A helical minibinder for a Chloroflexota DUF669 protein

The starting design is a 64-residue minibinder that lays two helices against its target, a DUF669 domain-containing protein from a Chloroflexota bacterium. All structures and outcomes described here are computed predictions, untested by experiment.

Target sequence: MEEAYIPGDFNVEEEFKPEPLVPQGTYHGHVTAVSYDPDQNAVVWQITLNENGGVKSDGETPIDGSILYYRNFLPREGDENELTRDGRMTKRQAKINMLRRFCDAMGVDMSTPARIAEAIRNTEWVGLHVDVQVGIREYEGQVTNEIRRMTAVSFMGKEK

Starting design: DFREYLRKYQKYFFLNQGRRGDIDLAQKNFIRYARNRGVDVTEEDEKEIRRIIEEAYEELRKEL

In silico complex, binder last:
């Protein structure tokens, strides 16, 4: 009777249910956190969906309140020595161009590592409102939501 | 109009910023963001932004 008993009765293989998915489409949300992931060398934007209504793929879980992530992969050492798959530019230049377009779409300044670090430290971008294009990504049999595109909500407030 | 935007969405700016008197930071952050979006933020605008933020903070406090 020298057992190391873990109480409870469960079976992960029998009880696992994948999380329901947000259907593909465009949704309203806001930035709830921004951080830097040193492993990926990426800025990670946490977006919470709000004021959309509707339910996920299970027909019952609300879409609003869903948390999704968007990543900006920053230039890293060595990227200037590799070309993109289509050979048109270096990986460094491609990342710079994509980051510039993201900054323009969002109205934020991510021009240097120091600026990014300052903004994250000061929670500068938390609370910003965004429209996100949500997609579904399949990788090695697993299906998850991803944000394909993110743009800031306009100050205009009117249709025109 | 940045003022209508702020009034409509003000509660989301306080999720982490306004709970401990971070109203100064919230104002600073929104002014910087507005300027990045091309708004010519005047001193009078800064005061109005502050007023909107303070009113939103008081509404949030009453719910706690």

On the binder's first helix, Tyr5, Tyr9, Tyr12 and Phe13 follow the target strand from Gly127 to His129. On the second, Leu25, Asn29 and Arg32 lie against target Asn122 and Glu124. Side chains from both helices surround target Phe155. Each new design is made from, and compared with, the best so far, called the reference.

N29Q+R37K is a far poorer predicted binder. In the reference, binder Asn29 hydrogen-bonds to the backbone of target Asn122, while binder Arg37 bonds to that of target Val153 and rests on target Phe155. The new design cannot be placed reliably. Both replacements conserve chemical character, so side-chain length or shape may matter, although either could be responsible.

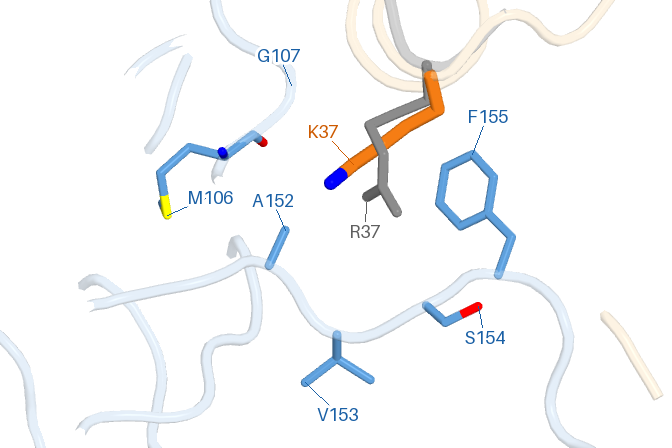
R37K, overlaid on the reference pose near target Gly107, Val153 and Phe155, with the old side chain gray, the new one orange and target residues blue. Only one of the repeated predictions is pictured each time, with dashes for its possible hydrogen bonds; the text follows the consensus of the predictions, so the two can differ.

D1E+L6V is predicted to destabilize the complex severely. Binder Asp1 pairs its backbone with target Phe155 and Met156, whereas binder Leu6 has no lasting contact. No dependable pose emerges. Glutamate could make the same backbone bonds, so valine's lower helix propensity is one possible cause.

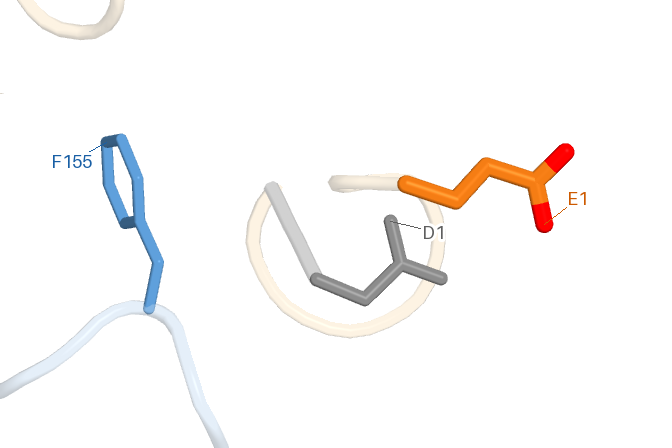
D1E, overlaid on the reference pose beside target Phe155.

With N36P, the modelled interaction gets much weaker. Asn36, in the binder's second helix, only grazes the target loop from Gly107 to Asp109, yet the proline design has no clear placement. Proline lacks a backbone amide hydrogen and may disrupt the helix.

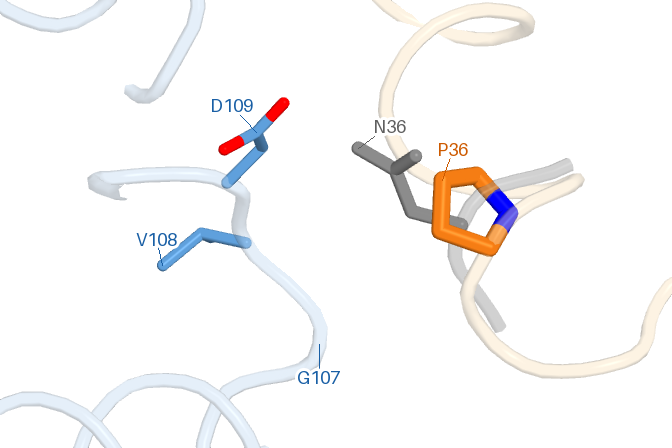
N36P, overlaid on the reference pose near target Gly107, Val108 and Asp109.

N36L is predicted to be very damaging and likewise leaves the pose uncertain. Leucine suits helices, so helix breaking cannot account for both results. This site beside the target loop may prefer a small polar side chain.

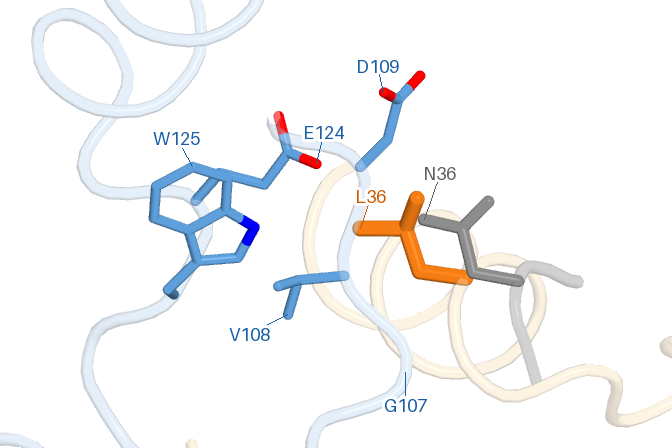
N36L, overlaid on the reference pose near target Asp109, Glu124 and Trp125.

Q17H+Y33N is a far better predicted binder and becomes the reference. Binder Gln17 bonded to both the side chain and backbone of target Thr123; histidine keeps the side-chain bond and adds packing. Binder Tyr33 reached the backbone of target Met106 and lay against target Gly107, Val108, Leu128 and Phe155. The shorter asparagine retains target Leu128 and bonds instead to the backbone of target Glu124.

Elsewhere, binder Lys8 gains a salt bridge to target Glu51, and binder Asp1 loses its backbone pairing. Removing the bulky ring may let the helices settle differently, but the two replacements cannot be credited separately.

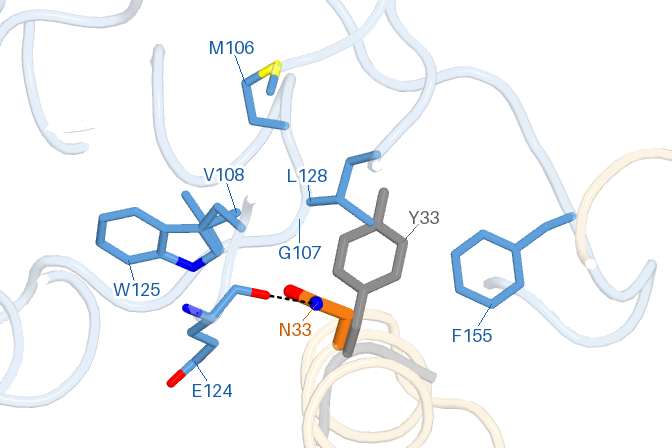
Y33N among target Met106, Glu124, Leu128 and Phe155.

Y9F is markedly inferior by the score. Both rings at binder position 9 rest on target Gly127 and Leu128, and Phe9 adds a bond from its backbone to target His129. Binder Tyr12 loses touch with target Gly127, but these small shifts do not explain so large a decline.

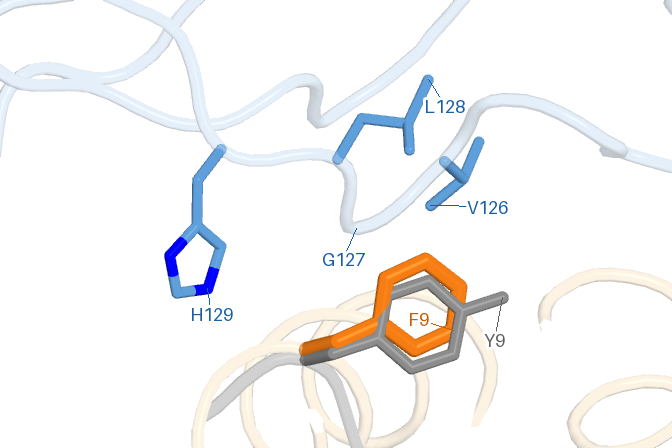
Y9F beside target Gly127, Leu128 and His129.

For F13R+N16A, the modelled interaction becomes far weaker. In the reference, binder Phe13 only brushes target Thr123, Val126 and Gly127, while binder Asn16 sits against target Thr32 and Val126. The new design finds no convincing pose, so its contacts cannot reveal the cause.

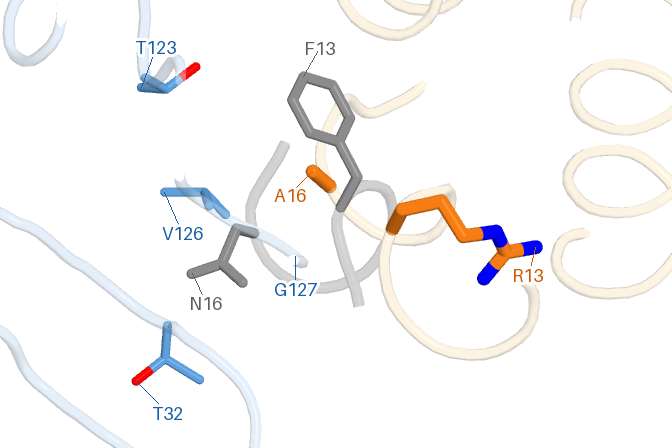
F13R+N16A, overlaid on the reference pose near target Thr32, Thr123 and Val126.

F13R+L15E is predicted to stabilize the complex, and both replacements are carried forward. Binder Arg13 hydrogen-bonds to the backbones of target Thr123 and Val126 and to the threonine side chain, which phenylalanine cannot do. Binder His17 gives up its bond to target Thr123, and binder Asn16 loosens from target Val126. A long hydrogen-bond donor plausibly suits this loop's carbonyls. Binder position 15 makes no sustained contact before or after, though it could contribute indirectly.

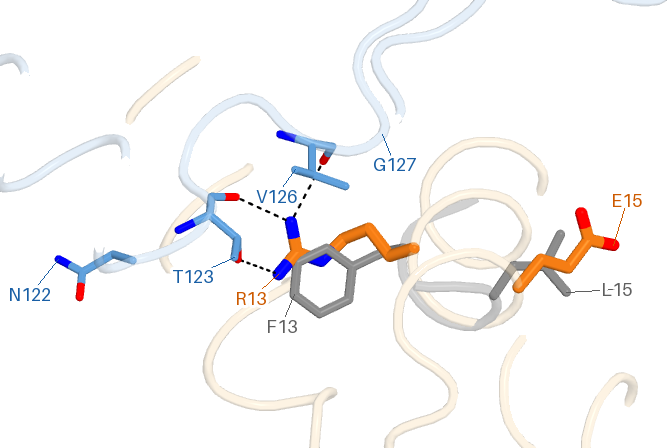
F13R+L15E, shown with target Asn122, Thr123, Val126 and Gly127.

R13F+N36K gives a much poorer predicted binder. Restored binder Phe13 touches target Val126 but forfeits the arginine's hydrogen bonds, and binder Lys36 leans on target Asp109. Binder Arg32 also loses a salt bridge to target Glu118, and binder Leu25 leaves target Asn122. Either replacement could underlie the decline.

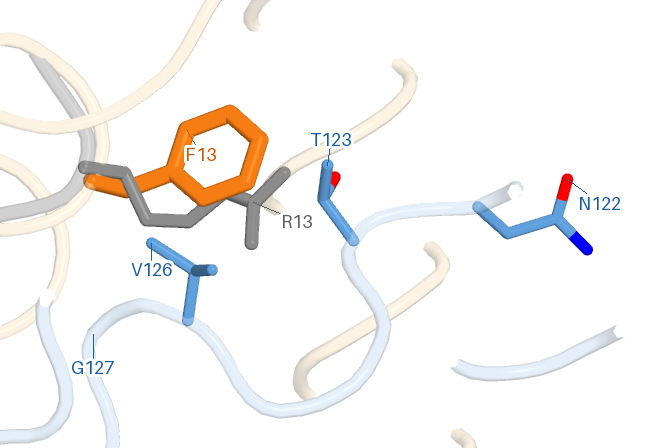
R13F next to target Thr123, Val126 and Gly127.

Y9F, made on the present reference, is predicted to be tolerated, with essentially no change, and tyrosine stays. Either ring covers target Gly127 and Leu128. The hydroxyl appears dispensable here, although removing it was costly earlier, so a replacement's effect can depend on the surrounding sequence.

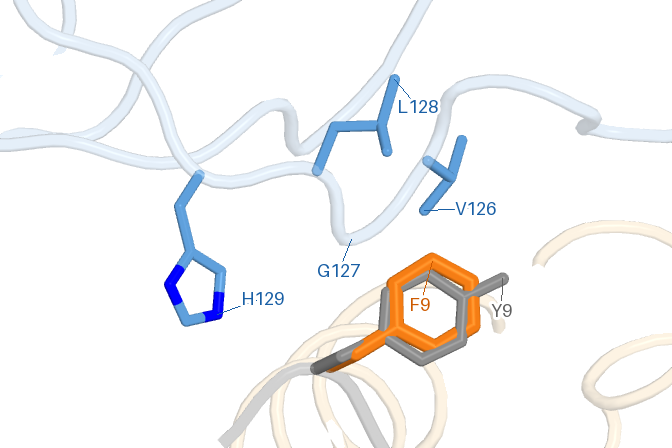
Y9F against target residues Val126 to His129.

N29L+N36L is predicted to destabilize the complex greatly, and no reliable pose remains. In the reference, binder Asn29 bonds to the backbones of target Asn122 and Thr123, which a leucine side chain cannot do. However, N36L was already damaging alone, so the cost of N29L is unknown.

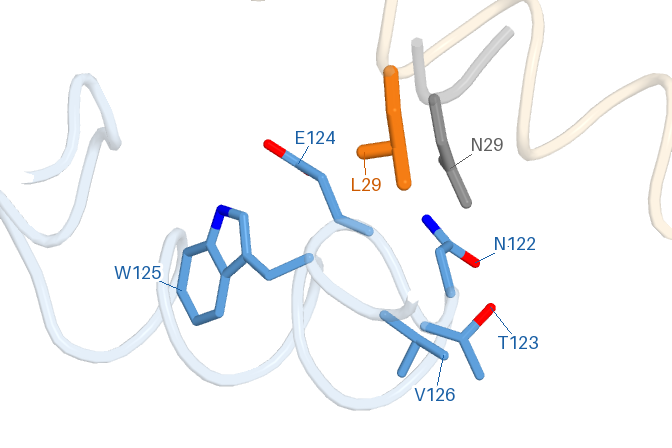
N29L, overlaid on the reference pose near target Asn122, Thr123 and Glu124.

F2H+Y5W is far inferior by the score. Binder Phe2 lies on target Phe155, Met156 and Lys158, while binder Tyr5 hydrogen-bonds with target His129 and fits against target Val153 and Phe155. The new design's position is uncertain. Histidine is more polar than phenylalanine, and tryptophan is bulkier than tyrosine and lacks its hydroxyl, so either might upset this cluster.

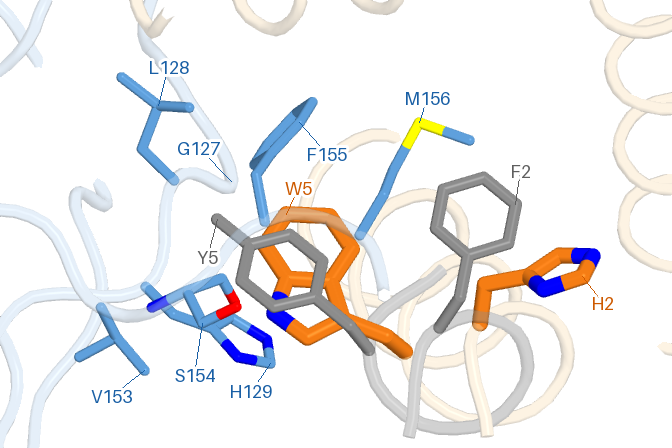
F2H+Y5W with target His129, Val153, Phe155 and Met156.

Y12K+R32D makes the modelled interaction much weaker, with no trustworthy placement. Binder Tyr12 had rested on target His30, Gly127 and His129 and bonded to target Asn50, and binder Arg32 had formed salt bridges with target Glu118 and Glu124. Lysine removes the flat ring, and aspartate would face two like charges; both are plausible liabilities.

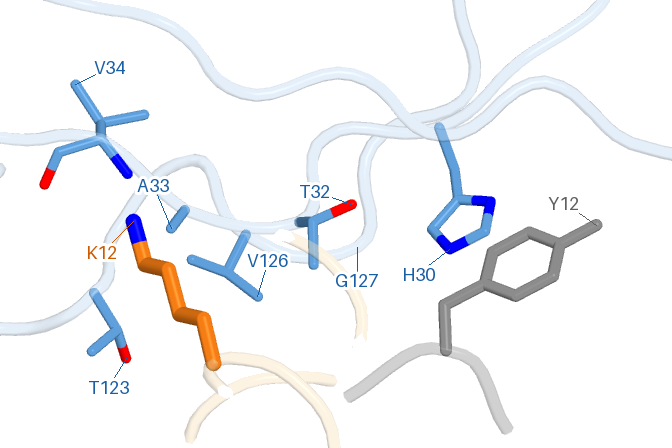
Y12K, overlaid on the reference pose near target His30, Thr32 and Gly127.

R13N+N36K is predicted to be highly damaging, and the binder has no well-defined pose. Asparagine is probably too short to reproduce the bonds from binder Arg13 to target Thr123 and Val126. N36K, shared with an earlier poor design, may also contribute.

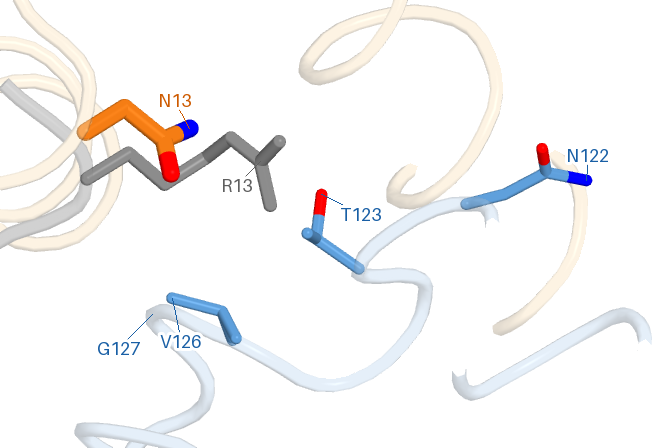
R13N, overlaid on the reference pose near target Thr123 and Val126.

E4D leaves the modelled interaction about the same and is not kept. Neither acid at binder position 4 engages the target consistently and the charge is preserved, which fits the neutral result.

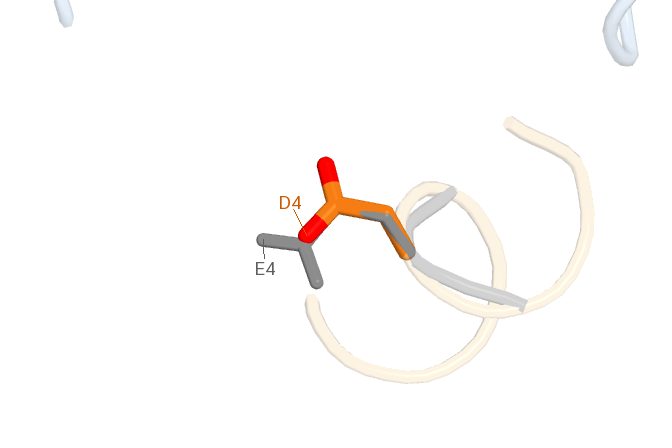
E4D, with no target residue near enough to be drawn.

N16A is predicted to be advantageous and joins the reference. Alanine, like asparagine, only skims target Thr32 and Val126, but binder His17 regains its bond to target Thr123, while binder Val39 parts from target Lys158. Alanine's helix preference may steady this segment. Notably, this design differs from the unsuccessful F13R+N16A design only by L15E, so binder Glu15 appears to matter in a way the contacts do not explain.

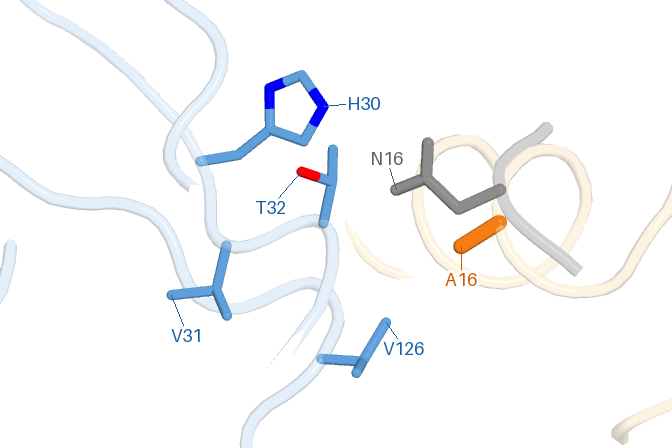
N16A near target His30, Thr32 and Val126.

R13Q is a poorer predicted binder. Binder Gln13 keeps the bond to the backbone of target Val126 but loses the packing there and the bonds to target Thr123. Binder Leu25 also leaves target Asn122, and a new salt bridge from binder Asp45 to target Lys158 does not make up the difference. This single replacement suggests that arginine's reach and multiple donors are useful.

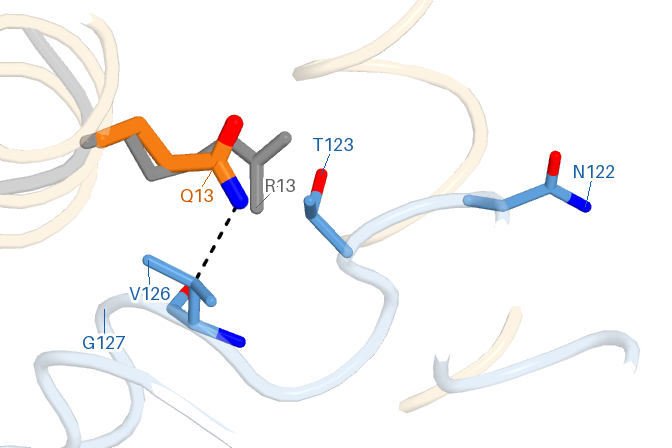
R13Q beside target Asn122, Thr123 and Val126.

Y5I+A16E is predicted to destabilize the complex sharply. Binder Ile5 retains only target Phe155, losing the tyrosine's bonds to target His129 and its packing there and on target Val153. Binder Tyr9 slips off target Leu128, while binder Glu16 presses on target Thr32 and Val126. Losing the tyrosine is a likely cause, although a larger, charged residue at position 16 may share the blame.

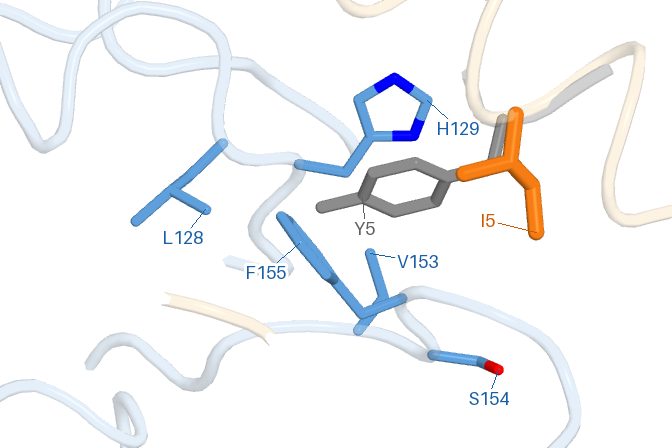
Y5I with target His129, Val153 and Phe155.

The best design overall carries F13R+L15E+N16A+Q17H+Y33N. It is a far better predicted binder than the starting design, and its interface is modelled with confidence.

Final design: DFREYLRKYQKYRFEAHGRRGDIDLAQKNFIRNARNRGVDVTEEDEKEIRRIIEEAYEELRKEL

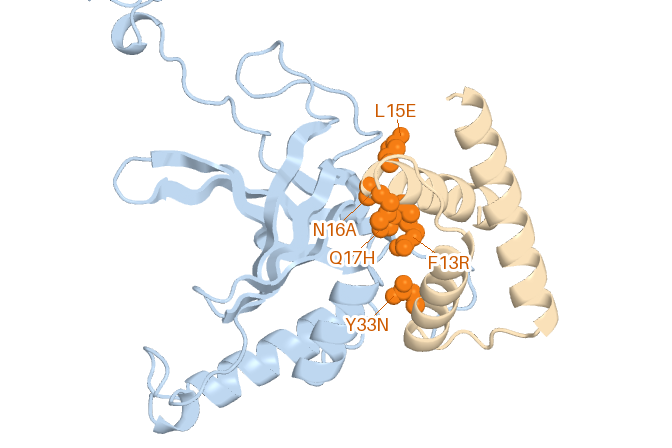
The whole final complex, with the target pale blue, the binder pale orange and side chains that differ from the start as orange spheres.

The predictions favor a binder that meets this target with two kinds of surface. One is aromatic: binder Phe2, Tyr5 and Phe30 gather around target Phe155, and binder Tyr5, Tyr9 and Tyr12 line the strand leading to target His129. The other is polar: a long donor at binder Arg13, together with His17, Asn29 and Asn33, hydrogen-bonds to the target segment from Asn122 to Val126, largely through the target's backbone. Positive charges at binder Lys8 and Arg32 meet nearby target glutamates. Many of these preferences rest on contacts and paired replacements, whereas Arg13, Glu15 and the small Ala16 have support from designs differing at one position.

The predictions disfavor shortening binder Arg13 to glutamine and placing proline or leucine at position 36. With less certainty about the individual cause, they also argue against lysine at 36, an acid at 32, and replacing binder Phe2, Tyr5, Tyr12 or Asn29. Tyrosine remains the safer choice at position 9.